# Nanobody mutants against a GrpB family protein from Bacillales

Target sequence: MITPIVLLEEYNLNWEKQFAYEKDKIIEAIGKHILEIEHIGSTSIKGMVAKPIIDIMVGVKDLQSVAQFVKPLEKIEFEYIHKPELIDRRFFRKGEWGQGICHLHICEISGTEWNEKLSFRDYLRSNPQKAKEYALLKKELASKYTDDRPTYTKKKEPFIRDVIEIAGRELF

Starting nanobody, numbered sequentially like the target: QVQLQESGGGLVQAGGSLRLSCAASGSIPGNVIGTWYRQAPGKQREWVATMNRFGLAAYASSVEGRFTLSRDNAKNTVYLQMNSLKPEDTAVYYCNLSPNEIRYWGQGTQVTVSS

Modelled complex:
């Protein structure tokens, strides 16, 4: 298999516990040097179907500070994955080869990544009808593009963008 | 249930000062992260300042040296002292408290700085 398949799971209450465990480890390792840490992505939304990957986002003032986090994060099994296309965030992965159990994203708290990821999560948490639309969209796309994870991801983007735009107007 | 109330906004002349308060109405567990954002008409919401759970404060470059965060844990209140105010500081200011995986947002307080 060259590309991982898309397998969605129903919401799992253990995802909150997994996030809490990883959050505590991250805070112990680098907490004095970071501003915020948040559970993001679909596993952070109660009732949402998701790939069983815990997405964590850490906010810092300046991404240059991430260099000092590489060794402490490695000691708690988060491996730095260099992705030169990611200008405004840094990516770490914890888990087995081919599919990580936990993804850690570090971005600047003043940046677009931080604002958009939280706006999307928070809007879906407070708007059950929109969360249901997203769940149905993901199920449809996962069924249609089971063997094509890049297309699955790409086809979700218009929905995600629309939600972020709506959220920006409603949080005046 | 926790509710946040921002206060302290108003109209002030350039060069003046204001102190914004963000008070929580319920019990907030532990050390909280206090963050201020602002949004001017027609612009996207902008991060202003954050105090992390260890008491370390960070500020956007546009306000550093002029704004100071503080908190009073006994009153569940985070303060933003704004000195040397400029017309470009005009915006609605929102506070956010982020204890233990729950983010609480206030309703916002208007700050208007006249020249």

All structures and binding effects described here are computed, and none has been checked by experiment.

## 1. E101->Q/R103->S

What happens when the nanobody's CDR3 loses two charges?

The mutant is predicted to be damaging, so the starting design remains the reference. R103 forms salt bridges with the target's E36, E38 and D122, whereas serine finds no lasting partner. Position 101 shifts from target F19 to A20. Losing arginine beside so many acidic groups is the likelier cause, though the mutations are not tested separately.

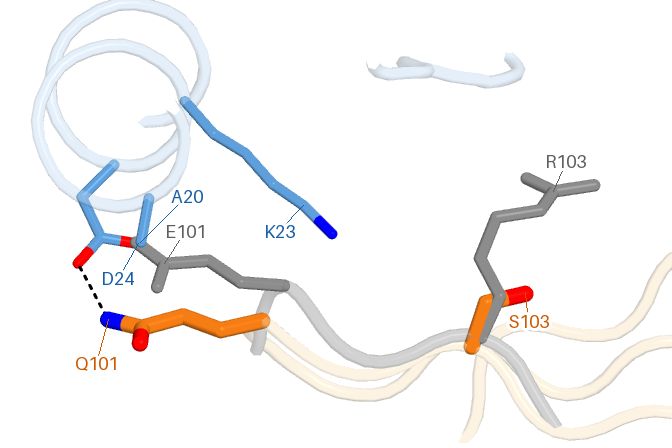
E101->Q/R103->S near target A20, K23 and D24, with the old binder overlaid on the new pose, old side chains gray, new ones orange and target residues blue. Only one of the repeated predictions is pictured each time, with dashes for its possible hydrogen bonds; the text counts only contacts that most of the models share.

## 2. F54->M/R103->I

How do methionine in CDR2 and isoleucine in CDR3 fare?

They are expected to reduce affinity sharply, and the mutant has no reliable modeled position on the target. In the reference, F54 rests against target I27, G31 and K32. Replacing that flat ring with a flexible chain while removing R103's charge may weaken two anchors at once.

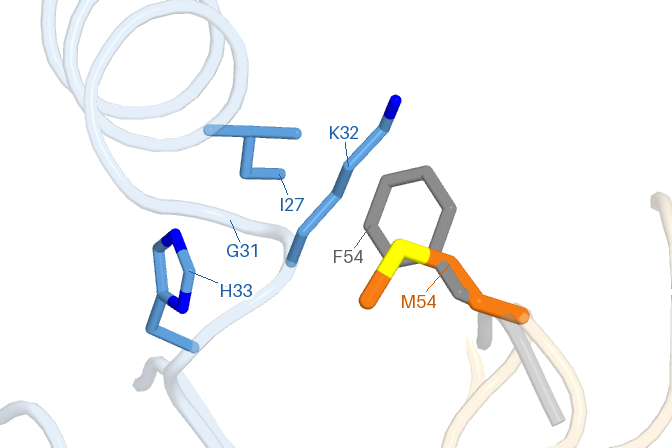
F54->M overlaid on the reference pose, beside target I27, G31, K32 and H33.

## 3. F54->W/R103->D

What about a larger ring at 54 and a reversed charge at 103?

This pair is predicted to be severely damaging, and how it would dock is uncertain. Aspartate would face the acidic target residues that attract R103, making repulsion plausible. Tryptophan may also fit poorly in F54's place, but its share cannot be separated.

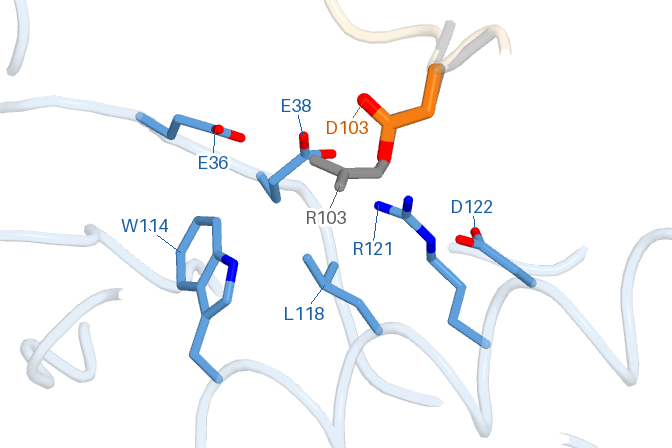
R103->D overlaid on the reference pose, among target E36, E38, W114, L118, R121 and D122.

## 4. R53->S/Y59->K/N100->F

What comes of serine and lysine in CDR2, with phenylalanine in CDR3?

Lower affinity is expected. S53 removes a positive charge near target K23 but makes no stable contact. K59 retains the backbone hydrogen bond to target K61, and F100 gains one to K23, which N100 only grazes. Meanwhile, nanobody N52 loses its packing with target L35, and E101 leaves target F19. These mixed changes single out no cause.

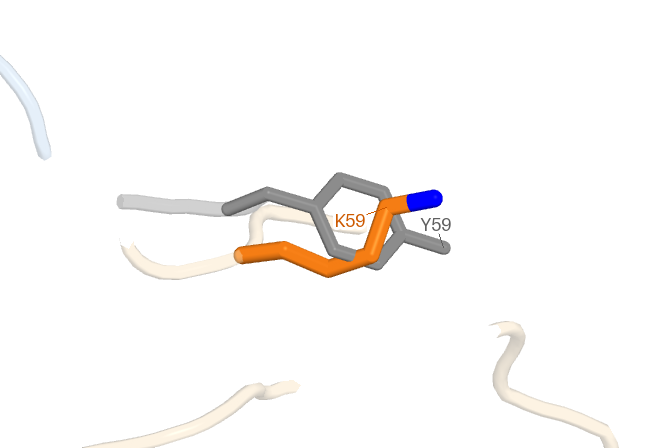
Y59->K, with no target residue near enough to draw.

## 5. T35->I/Y59->E/N100->G

How does the nanobody respond to one mutation in each CDR?

The combination is predicted to be damaging. T35 hydrogen-bonds to target E36, while isoleucine can only lie against it, plausibly a poor trade beside a carboxylate. E59 preserves the backbone bond to target K61, and G100 remains marginal to the interface. Nanobody Q44 gains a hydrogen bond to target N115, but N52 loses contact with target L35.

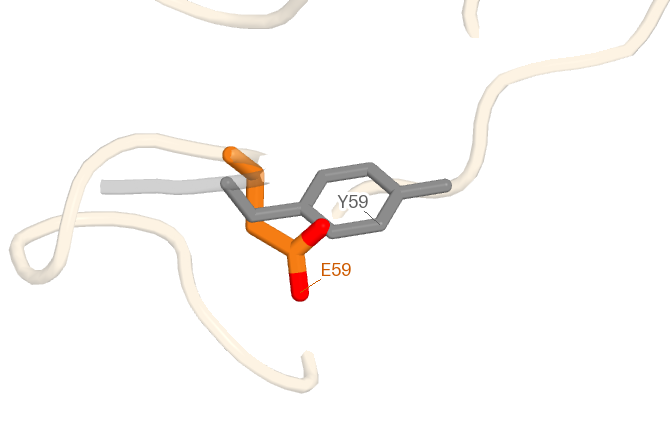
Y59->E, with no target residue close enough to show.

## 6. I33->V/E101->G/I102->Q

What if CDR1 position 33 shrinks and two CDR3 neighbors change?

This mutant is expected to enhance affinity and becomes the reference. V33 keeps isoleucine's contact with target E36. G101 trades packing on target F19 for a backbone hydrogen bond to target R125, which Q102 also brushes. Nanobody N52 adds a bond to the backbone of target G31, and W47 reaches target L35. Glycine's flexibility may help the loop approach R125, although credit belongs to the trio.

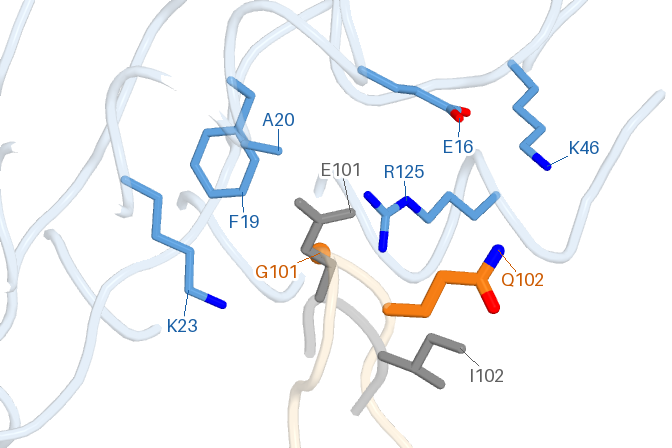
E101->G/I102->Q, with target residues including F19, K23 and R125.

## 7. P29->A/V32->A

What do two alanines in CDR1 do?

They are predicted to be advantageous and join the earlier three mutations in the new reference. Neither position holds a steady target contact before or after. Elsewhere, nanobody L56 gains packing against target L35 while W47 loses it. A change in loop shape is possible, but direct contacts do not explain the gain.

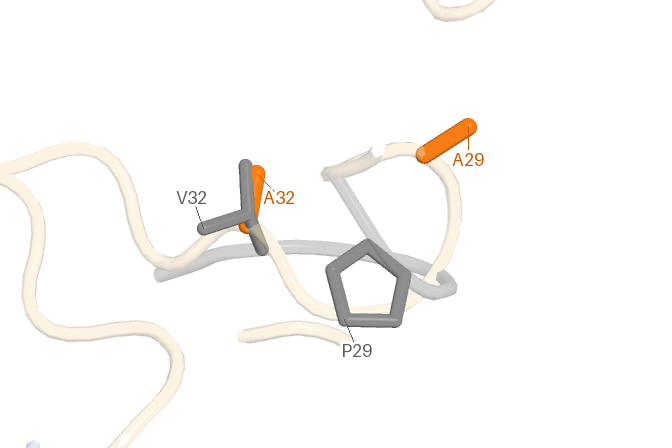
P29->A/V32->A with the old binder overlaid on the new pose and no target residue within drawing range.

## 8. G30->S/N31->D/F54->I

How do two polar CDR1 substitutions combine with isoleucine at 54?

A large drop in affinity is expected. Positions 30 and 31 stay without lasting contacts. Of F54's target partners I27, G31 and K32, isoleucine keeps only K32. Nanobody N52, L56 and A58 also lose contacts with target G31, H33 and K61, respectively, suggesting that CDR2 loosens more broadly.

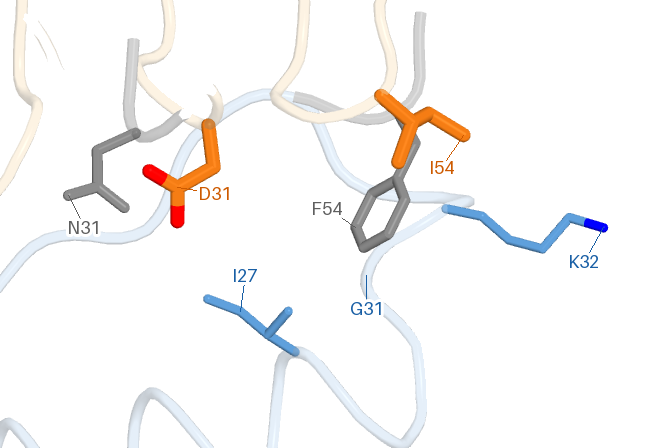
F54->I and N31->D, with target I27, G31 and K32.

## 9. G30->S/F54->I

What happens to that mutant when N31 is left alone?

It too is predicted to be strongly damaging, so the loss does not require N31->D. I54 again touches only target K32, N52 loses its bond to target G31, and L56 leaves target H33 and L35. The missing ring is the natural suspect, though G30->S could alter CDR1's shape.

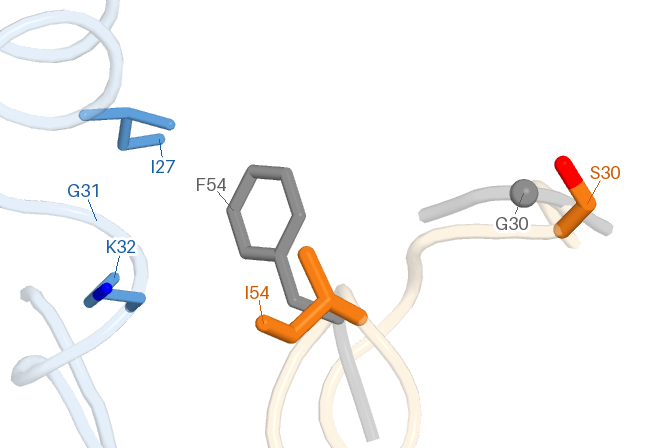
F54->I and G30->S, with target I27, G31 and K32.

## 10. T50->P/F54->R

What is the effect of proline and arginine in CDR2?

Affinity is expected to fall steeply, and no dependable binding arrangement emerges. In the reference, T50 lies against target L35. Proline could distort the strand there, while arginine would replace F54's ring with a positive charge near target K32.

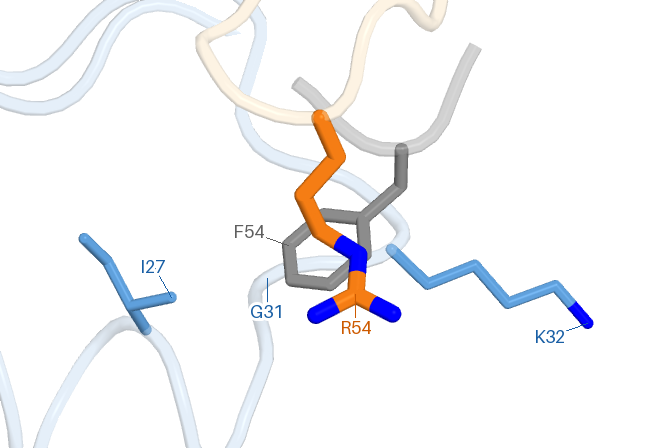
F54->R overlaid on the reference pose, beside target I27, G31 and K32.

## 11. V33->K/G101->W

How do lysine in CDR1 and tryptophan in CDR3 compare with the small residues there?

They are predicted to be highly damaging. K33 turns valine's packing into a salt bridge with target E36, and R103 gains one with target E38. However, W101 loses glycine's backbone bond to target R125 and settles on nothing else, while N52 and A58 lose packing on target L35 and K61. Added salt bridges apparently cannot offset the poorer fit.

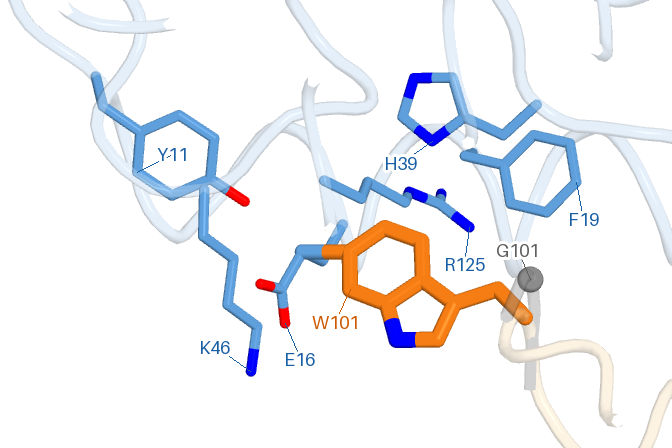
G101->W, with target residues including F19, K46 and R125.

## 12. T50->I/L56->Q

What if CDR2 becomes more hydrophobic at 50 and more polar at 56?

The exchange is expected to reduce affinity greatly. I50 keeps target L35 and adds I109, but Q56 gives up leucine's packing on target H33 and L35, merely skimming K32. The hydrogen bonds from nanobody T35 to target E36 and from N52 to target G31 also disappear. Glutamine probably suits this nonpolar contact poorly, though I50 may contribute.

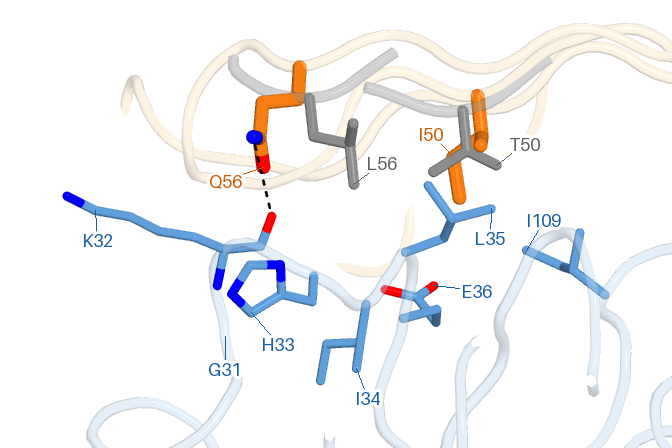
T50->I/L56->Q, with target residues including K32, H33, L35 and I109.

## 13. L56->W/S98->R/R103->S

What follows when arginine moves within CDR3 and CDR2 position 56 grows?

Severe damage is predicted. R98 replaces serine's hydrogen bond to target E38 with a salt bridge to E36, but sits near the like-charged target R121. S103 loses the reference's packing on target L118 and salt bridge to D122. W56 only grazes target K32 and H33, so greater bulk brings no better packing.

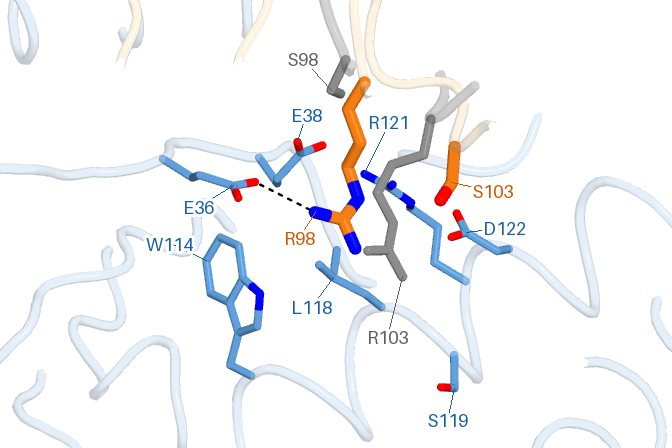
R103->S and S98->R, with target residues including E36, E38, L118, R121 and D122.

## 14. N31->D/F54->V/L56->K

How do aspartate in CDR1 and valine and lysine in CDR2 perform?

Much weaker binding is expected. D31 scarcely reaches target K23. V54, like isoleucine, retains only target K32, and K56 loses leucine's contacts altogether. R103 gains a salt bridge to target E38 but leaves L118. Stripping hydrophobic surface from both CDR2 positions probably accounts for much of the loss.

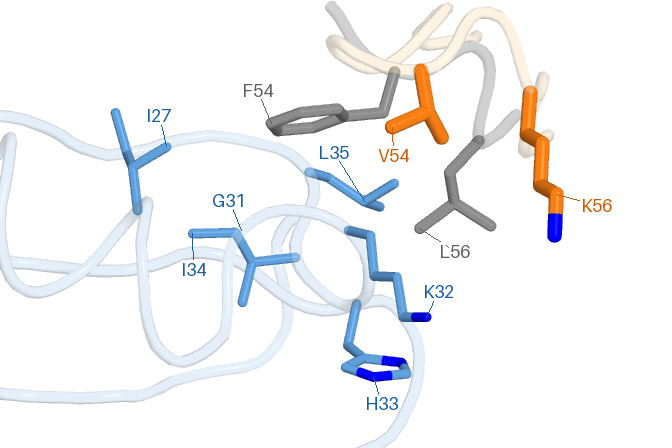
F54->V/L56->K, with target residues including I27, G31, K32, H33 and L35.

## 15. L56->M/S98->A

What about two conservative substitutions, in CDR2 and CDR3?

Together they are predicted to be very damaging. A98 lacks the hydroxyl that bonds to target E38. M56, though hydrophobic, leaves target H33 and L35 and just brushes K32. N52 and F54 lose contacts too, despite gains by Q39, W47 and R103. Leucine's shape may matter, but the lost hydrogen bond could also be responsible.

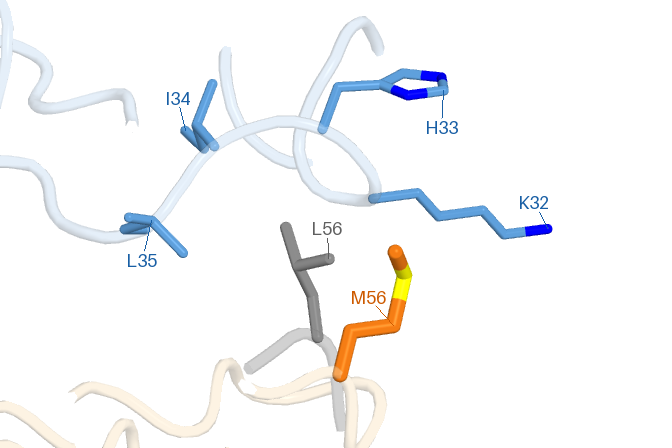
L56->M beside target K32, H33, I34 and L35.

## What this target wants from a binder

The best design is mutant 7, carrying P29->A/V32->A/I33->V/E101->G/I102->Q. Its predicted affinity is far better than the start's, and its interface is modeled with confidence.

Final sequence: QVQLQESGGGLVQAGGSLRLSCAASGSIAGNAVGTWYRQAPGKQREWVATMNRFGLAAYASSVEGRFTLSRDNAKNTVYLQMNSLKPEDTAVYYCNLSPNGQRYWGQGTQVTVSS

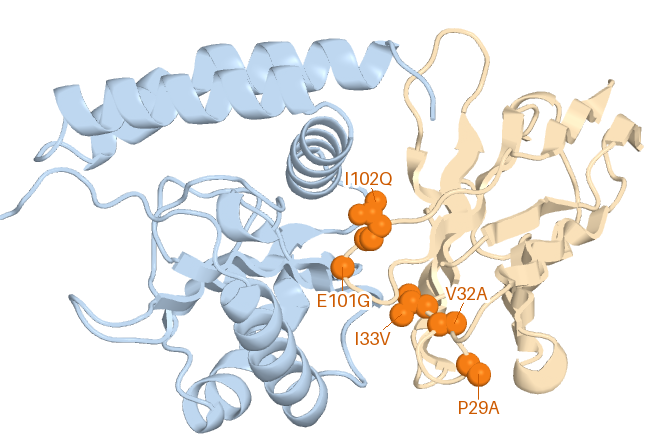
The final complex, with the target pale blue, the binder pale orange and side chains that differ from the start as orange spheres.

The predictions favor closely fitted hydrophobic residues in CDR2: phenylalanine at 54 against target I27, G31 and K32, and leucine at 56 against target H33 and L35. Alongside them, nanobody N52 bonds to the backbone of target G31 and I34, and T50 and A58 meet L35. Every mutant replacing F54 or L56 fares much worse, though always with other mutations present.

The target's acidic residues appear to suit hydroxyls at nanobody positions 35 and 98, for E36 and E38, and arginine at 103, for D122. Compact valine at 33 and glycine at 101, whose backbone reaches target R125, are favored in combination, as are the alanines at 29 and 32.

The framework contributes too, although it is never varied: Y37 bonds to target W114, W47 covers I109 and S110, R45 and W105 meet F172, and E64 pairs with K61.

The models argue against disturbing the CDR2 packing, removing R103 or those hydroxyls, and adding bulk at 33 and 101 together, even when a new salt bridge results.